# Side-chain changes in a nanobody directed at a Halobacillus histidine kinase

The target is a histidine kinase from Halobacillus, possibly a single domain of it: MKETMKTPAGEIIHMYETMLHDLSYDLHERYSHLLTGLLHQLEQEGGSSKSALLLTHIIDDMRSKSNESTPLSLAERGAIPAIKQFSKEIENRFGVTVRLLTERGTFYMDSRILFRMVQQTILLIVEKADTNAIDIHIKEESVSFQFLSPHEQMDVDEKGFLRFIQKRTGMELKIESRSGQWFWIYLKKRGYEGDFHRDR

The starting nanobody, numbered sequentially rather than by an antibody scheme, is: QVQLVEYGGGSVQAGGYLRLSCVASGSDLDINPFGWYRQAPGKERELVASILRFGSTLYADSVKGRFTISRDNAKNTVYLQMNSLKPEDTAVYYCAAVRPEEEVKEYWGQGTQVTVSS

Predicted complex (target, then binder):
Amino acid sequence: MKETMKTPAGEIIHMYETMLHDLSYDLHERYSHLLTGLLHQLEQEGGSSKSALLLTHIIDDMRSKSNESTPLSLAERGAIPAIKQFSKEIENRFGVTVRLLTERGTFYMDSRILFRMVQQTILLIVEKADTNAIDIHIKEESVSFQFLSPHEQMDVDEKGFLRFIQKRTGMELKIESRSGQWFWIYLKKRGYEGDFHRDR
Amino acid sequence: QVQLVEYGGGSVQAGGYLRLSCVASGSDLDINPFGWYRQAPGKERELVASILRFGSTLYADSVKGRFTISRDNAKNTVYLQMNSLKPEDTAVYYCAAVRPEEEVKEYWGQGTQVTVSS
Repeated sequence: MKETMKTPAGEIIHMYETMLHDLSYDLHERYSHLLTGLLHQLEQEGGSSKSALLLTHIIDDMRSKSNESTPLSLAERGAIPAIKQFSKEIENRFGVTVRLLTERGTFYMDSRILFRMVQQTILLIVEKADTNAIDIHIKEESVSFQFLSPHEQMDVDEKGFLRFIQKRTGMELKIESRSGQWFWIYLKKRGYEGDFHRDR
Repeated sequence: QVQLVEYGGGSVQAGGYLRLSCVASGSDLDINPFGWYRQAPGKERELVASILRFGSTLYADSVKGRFTISRDNAKNTVYLQMNSLKPEDTAVYYCAAVRPEEEVKEYWGQGTQVTVSS
């Protein structure tokens, strides 16, 4: 019986996504539940309330870290629930509100690619923009990010992560700003005319 | 397609207040953001305040704490409450709107004069 082979780059990305999922599962399900069992045992044995409180904080922190890395809903329910869970952790940690607008239909690429694309773009914006809110619009063939920044000029993609995603996925990428210190990041499925023309 | 009309300009003494409004009309009014800009004689146009659809705001440093931008999405209207006005705030104030689709489209009002006397 012959297995279908993927490209070497595709195999590496899949391997990292599997490792991240397994780590998230262990943090959320295995270690968190083991520590909860220990907390229960400490309470039954009349243990220090200070130790029980510390253990409760450790359990809560582990669950939060799991959701920041790879929400478990990504594997079970797809990208949109995972983006919502991740966005909640971003709001809690950085005070940046993520507002997500979706439309009917499913994004045309794999849910894991969509999630990582959105996750990494949010992190880039949080790092560079000194913003308090990000408006995200996900359609079947496009994703857009809008935000306001006190910085009149910035290279939000300084390290080239969005350019790398563009090259790997074949999507069109637009990054624009206006004098209102409004920024727009737009990733779109490449159209027929875009595929054959260098001109705009 | 989108037309913007500003209201509420005028003359006021220093320390006074004014409230500007800008009404967007036309078809396809999916606007994000609205902004207020101003241009004093001999100067370049500058941002005063900007607001996203869901209420996130940005202000120029020169107006922070004195000016408040707000919007009413049901009325397609943006407001600028200007308090503690200074002679330096004298300018033509412009409303702007962005419609971000596959092509970003920018729309501007005709402007309204604000004059602050010493």

All structures, gains, losses and neutral effects described here are computed, not measured.

## 1. Leu58Thr

Leu58, in the binder's CDR2, lies against target Leu148, Ser149, Pro150 and Gln181. Threonine brings a large predicted loss relative to the starting design, which remains the parent. The variant cannot be placed reliably on the target, probably because a shorter, more polar side chain covers this patch poorly.

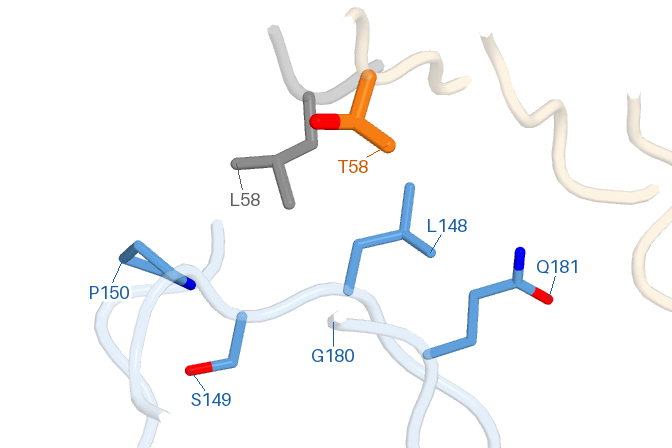
Leu58Thr beside target Leu148, Ser149, Pro150 and Gln181, with the old side chain gray, the new one orange and target residues blue. These views use one predicted model apiece and draw its polar contacts as dashes; the text counts only contacts that most of the models share.

## 2. Phe54Leu

The ring of CDR2 Phe54 rests on target Arg99 and Asp135. Leucine is computed to be favorable, and this variant becomes the parent. Leu54 keeps both contacts and adds a backbone hydrogen bond to Arg99, although that difference alone does not establish the cause of the gain.

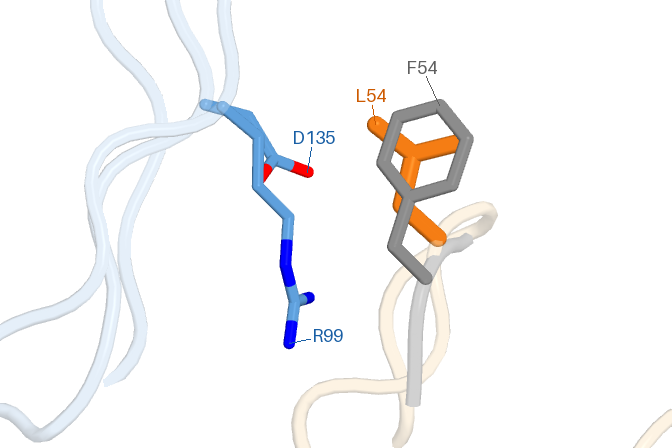
Phe54Leu with target Arg99 and Asp135.

## 3. Ser56Gly

Ser56 of CDR2 only grazes target Arg99, Ala133 and Leu148. Removing its side chain yields a predicted gain, and the change is carried forward. Gly56 makes little contact itself, but binder Leu52 now meets target Asp135 and Phe147, and the backbone of binder Thr57 hydrogen-bonds to target Asn132. Glycine's small size and flexibility may let its neighbors settle closer.

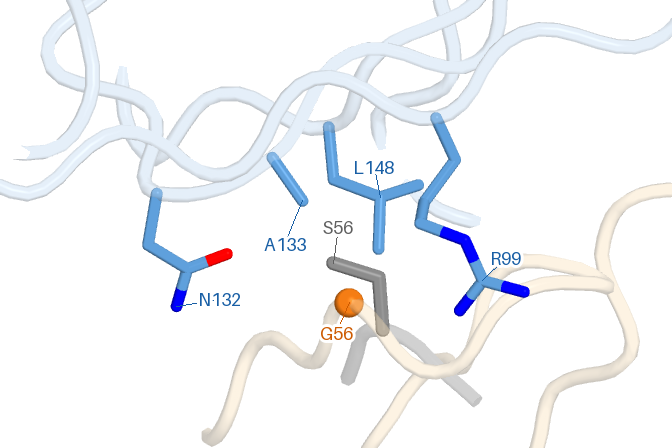
Ser56Gly near target Arg99, Asn132, Ala133 and Leu148.

## 4. Asn32Met

In CDR1, Asn32 hydrogen-bonds to target Gln146 and, through its backbone, to target Trp182. Methionine is computed to be strongly unfavorable, so the parent stands. Met32 finds no lasting partner, and binder Ser50 and Trp108 lose contact with target Gly180 and Ser179, respectively. New contacts from binder Ile31 and Val104 do not compensate, suggesting that the site needs asparagine's short, polar amide.

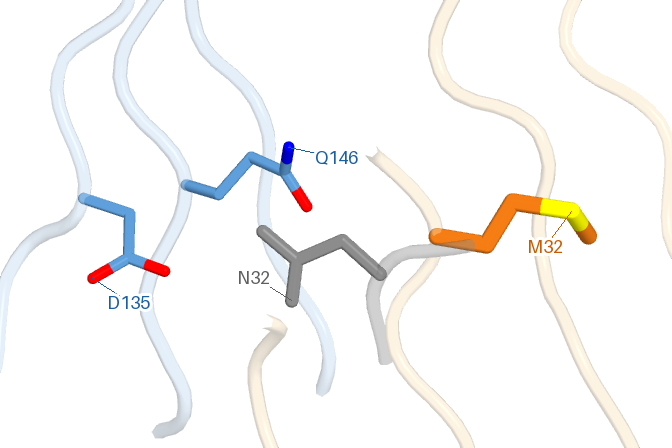
Asn32Met with target Asp135 and Gln146.

## 5. Ser50Leu + Leu52Ile + Leu58Tyr

All three CDR2 residues touch target Leu148. Ser50 also hydrogen-bonds to the backbone of target Gly180, while Leu52 reaches target Ala133, Asp135 and Phe147. The combination gives a large predicted loss and is discarded. No dependable binding mode emerges. Larger side chains at positions 50 and 58 could crowd Leu148, but the three effects cannot be separated.

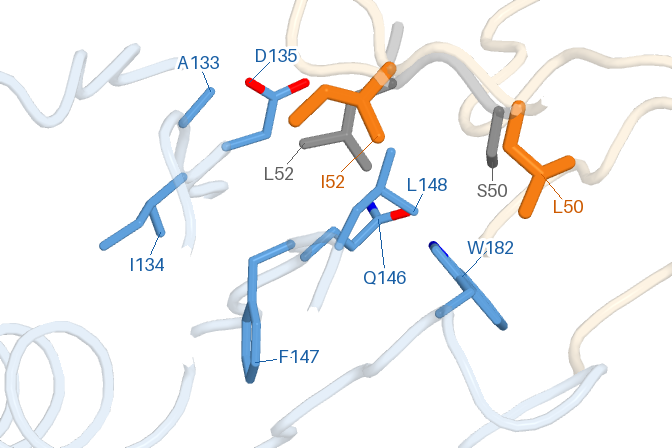
Leu52Ile and Ser50Leu among target residues including Ala133, Asp135, Phe147 and Leu148.

## 6. Leu52Lys + Gly56Ala + Val104Ser

In CDR2, Leu52 covers the target strands around Phe147, and Gly56 brushes target Asn132. Val104 of CDR3 sits against target Arg178, Trp182 and Trp184. These changes are computed to be highly unfavorable, and none is kept. The modelled complex is uncertain. Two nonpolar contacts become charged or polar, a plausible cost, though the methyl group added at position 56 may also matter.

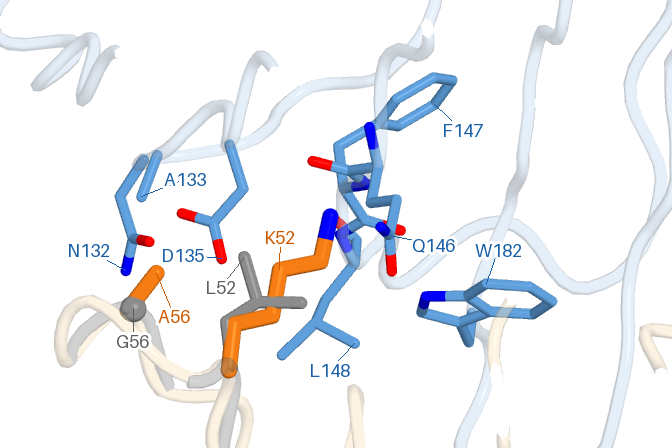
Leu52Lys and Gly56Ala, laid onto the parent's pose, near target Asn132, Asp135, Phe147 and Leu148.

## 7. Pro33Tyr + Leu54Asn + Leu58Thr

CDR1 Pro33 contacts target Leu148 and Trp182. In CDR2, Leu54 meets target Arg99, Leu101 and Asp135, and Leu58 covers the patch around target Pro150. A large predicted loss follows, leaving the parent unchanged. The variant has no well-defined position on the target. Leu58Thr was damaging alone and may suffice to explain this, so little can be inferred about the other changes.

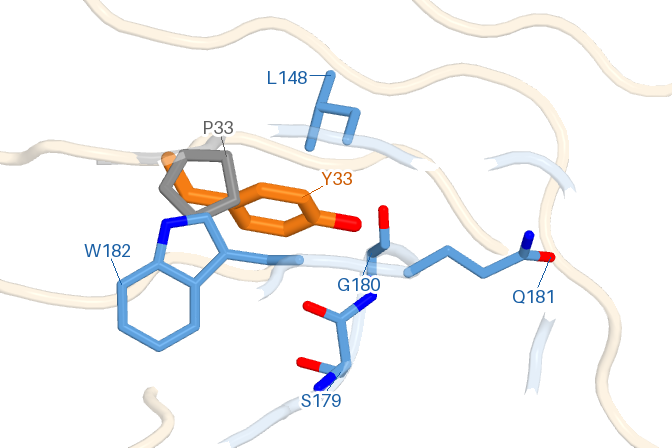
Pro33Tyr, laid onto the parent's pose, beside target Leu148 and Ser179 through Trp182.

## 8. Val98Ile + Pro100Ala + Glu106Asp

Within CDR3, Val98 touches target Arg178 and Trp182, and Pro100 lies on target Gln146, Trp182 and Trp184. Binder Glu106 contacts Arg178 and hydrogen-bonds to the backbone of target Ser179. The set is computed to be very unfavorable and is dropped. Its contacts cannot be assigned reliably. Losing the proline ring may loosen the loop, and aspartate may fall short of Ser179, but neither effect is isolated.

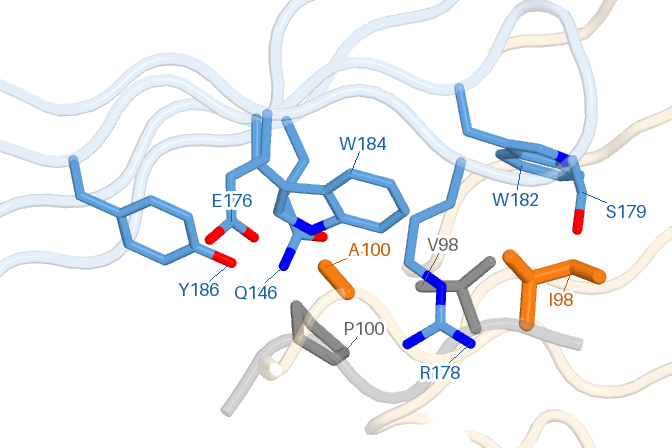
Pro100Ala and Val98Ile with target residues including Gln146, Arg178, Trp182 and Trp184.

## 9. Ile51Val + Leu52Ile + Glu101Gln

CDR2 Ile51 and CDR3 Glu101 only skim target Leu148 and Trp184, respectively, whereas binder Leu52 fits against target Ala133, Asp135, Phe147 and Leu148. The predicted loss is large, and the parent is retained. No trustworthy arrangement of the complex is found. Leu52Ile is a reasonable suspect, since it moves the branch point of a closely packed side chain, but it is not tested alone.

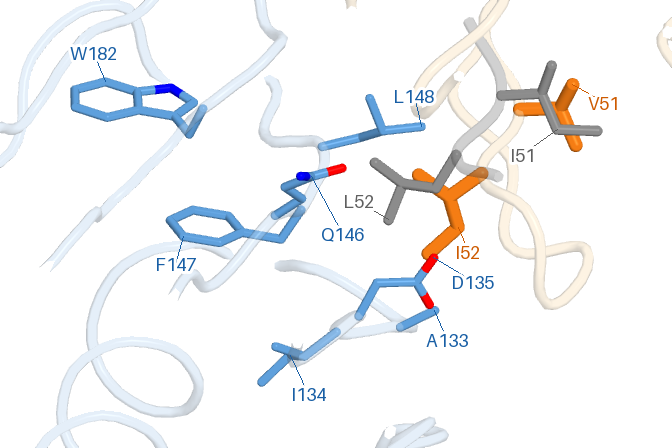
Leu52Ile and Ile51Val near target Ala133, Asp135, Phe147 and Leu148.

## 10. Leu54Tyr

Binder Leu54 lies against target Arg99, Leu101 and Asp135, with a backbone hydrogen bond to Arg99. Tyrosine is computed to be about neutral, and leucine stays. Tyr54 touches the same residues without that bond. The earlier gain over phenylalanine therefore seems to be explained neither by the bond alone nor by simply removing a ring.

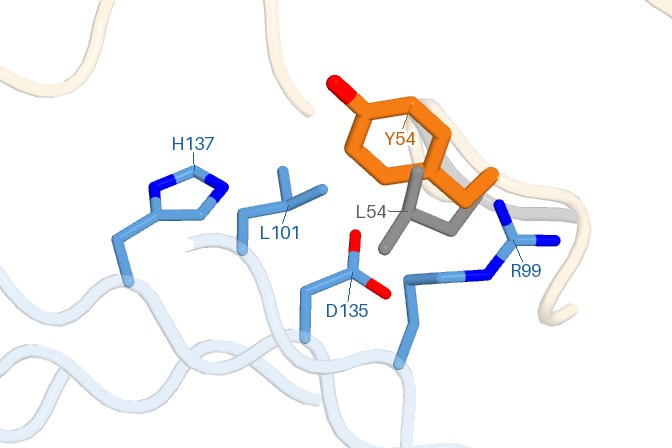
Leu54Tyr with target Arg99, Leu101, Asp135 and His137.

## 11. Ser50Leu + Gly56Ala + Val104Gly

Binder Ser50 bridges target Leu148 and Gly180, Gly56 makes only glancing contact, and binder Val104 leans on target Arg178, Trp182 and Trp184. Changing all three produces a large predicted loss, and the variant is set aside. Its placement is unresolved. A missing hydroxyl at position 50, crowding at 56 and lost packing at 104 could each contribute.

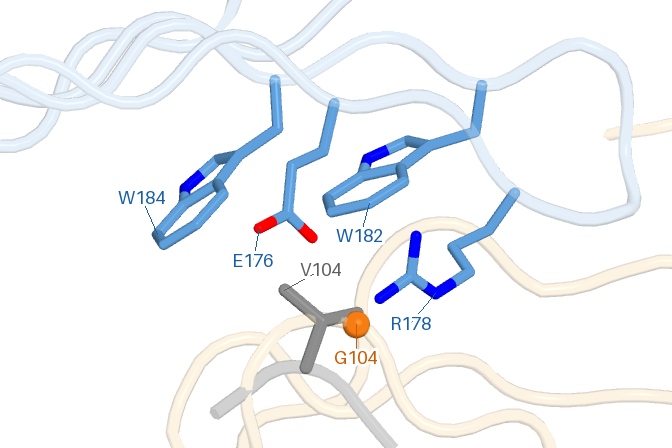
Val104Gly, laid onto the parent's pose, with target Glu176, Arg178, Trp182 and Trp184.

## 12. Leu52Glu

Leu52 of CDR2 spans target Ala133, Asp135, Phe147 and Leu148. Glutamate is computed to be strongly unfavorable and is not adopted. The model offers no reliable interface. A carboxylate here would probably have to shed water against nonpolar residues while being repelled by Asp135.

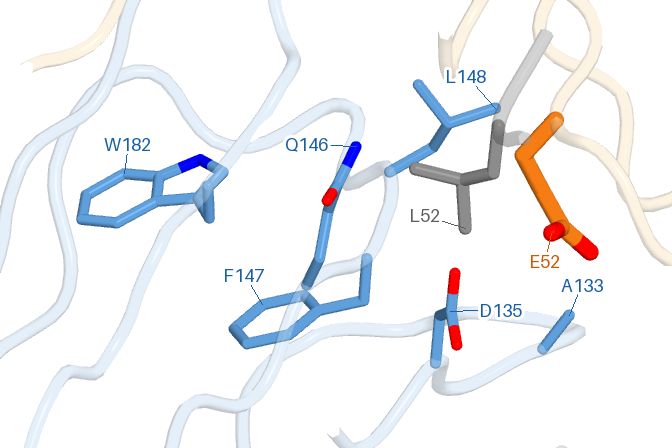
Leu52Glu among target residues including Ala133, Asp135, Phe147 and Leu148.

## 13. Leu54Met

The parent's Leu54 contacts target Arg99, Leu101 and Asp135. With methionine the prediction is essentially unchanged, so the parent remains. Met54 rests on Arg99 and Asp135 and forms backbone hydrogen bonds to both, but no longer meets Leu101. This position appears to accept several sizeable, largely nonpolar side chains.

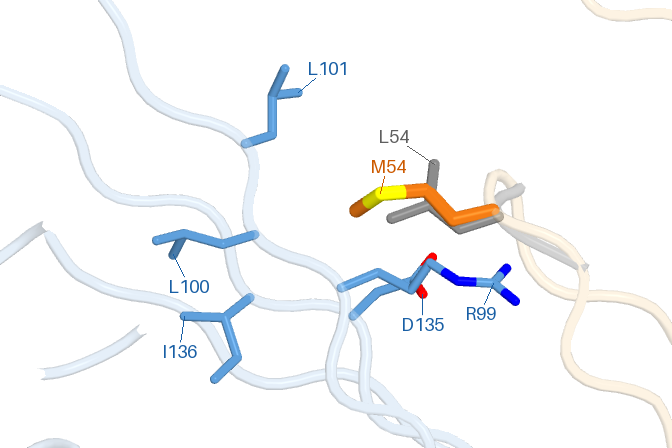
Leu54Met near target Arg99, Leu101 and Asp135.

## 14. Ser50Thr

CDR2 Ser50 sits against target Leu148 and Gly180, hydrogen-bonding to the latter's backbone. Threonine causes a large predicted loss, and serine is kept. Thr50 retains only the Leu148 contact, while binder Tyr37, Leu52 and Val98 lose their contacts with target Ser179, Phe147 and Arg178, respectively. Because the hydroxyl is still present, the extra methyl group probably prevents a close fit.

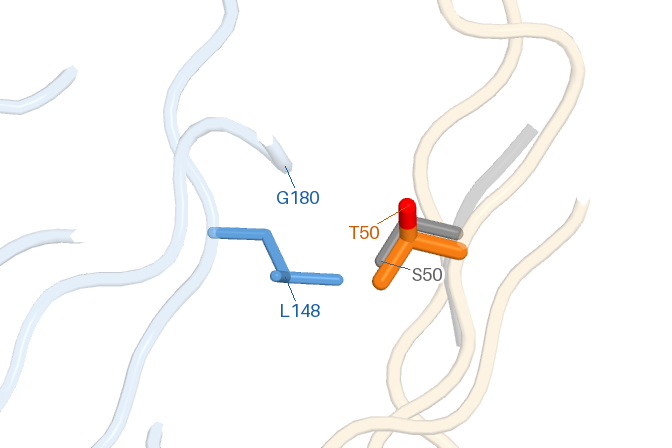
Ser50Thr with target Leu148 and Gly180.

## 15. Pro33Met + Val98Ile + Val104Pro

CDR1 Pro33 and CDR3 Val98 and Val104 all touch target Trp182. Pro33 also meets target Leu148, both valines meet target Arg178, and Val104 reaches target Trp184. Together the changes give a predicted gain, making this variant the parent.

Met33 now contacts target Gly180 and Trp182. Ile98 and Pro104 keep their predecessors' partners, Pro104 adds a backbone hydrogen bond to Arg178, and binder Asn32 gains a hydrogen bond to Trp182. Fuller packing around Trp182 and a stiffer CDR3 are plausible reasons, but no single change can be credited.

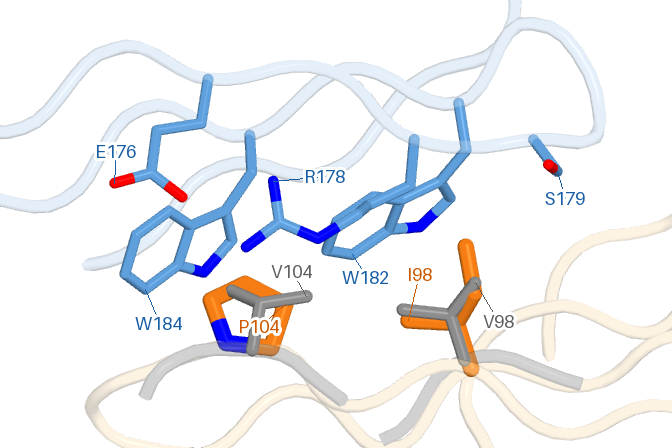
Val104Pro and Val98Ile beside target Arg178, Trp182 and Trp184.

## 16. Asp28Ile

Asp28, in CDR1, has no persistent contact with the target. Isoleucine is computed to be unfavorable, and the parent is kept. Ile28 likewise has no steady partner, yet binder Asn32 loses its hydrogen bonds to target Asp135, Gln146 and Trp182. The effect seems indirect, perhaps through a change in the shape of CDR1.

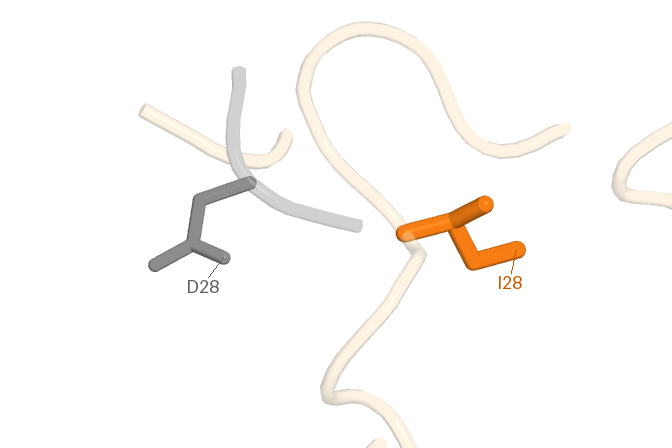
Asp28Ile, with the parent laid onto the variant's pose and no target residue near enough to draw.

## The resulting design and the target's preferences

The best design is variant 15, which carries Pro33Met + Phe54Leu + Ser56Gly + Val98Ile + Val104Pro. It shows a large predicted gain over the start, and its interface is modelled with confidence.

Its sequence is: QVQLVEYGGGSVQAGGYLRLSCVASGSDLDINMFGWYRQAPGKERELVASILRLGGTLYADSVKGRFTISRDNAKNTVYLQMNSLKPEDTAVYYCAAIRPEEEPKEYWGQGTQVTVSS

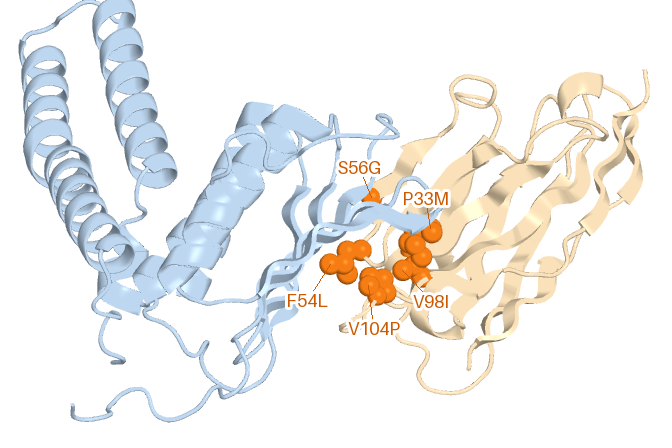
The final complex, with the target pale blue, the binder pale orange and side chains that differ from the start as orange spheres.

The predictions favor close, nonpolar coverage of two target patches. Around target Leu148, they favor leucine at binder positions 52 and 58. Around target Arg178, Trp182 and Trp184, they favor the binder's Met33, Ile98 and Pro104 as a set, alongside Pro100. Small polar side chains complete the fit: binder Asn32 bonds to target Asp135, Gln146 and Trp182, and binder Ser50 joins framework Tyr37 in bonding to the backbone of target Gly180. Binder Glu102 also forms a salt bridge with target Lys188, although no variant tests it.

Elsewhere in the binder, glycine is preferred to serine at position 56, while position 54 takes leucine, methionine or tyrosine about equally. The predictions argue against added bulk at 50, a negative charge at 52, a short polar side chain at 58, and nonpolar replacements for Asn32 or Asp28, even though the latter lies outside the interface.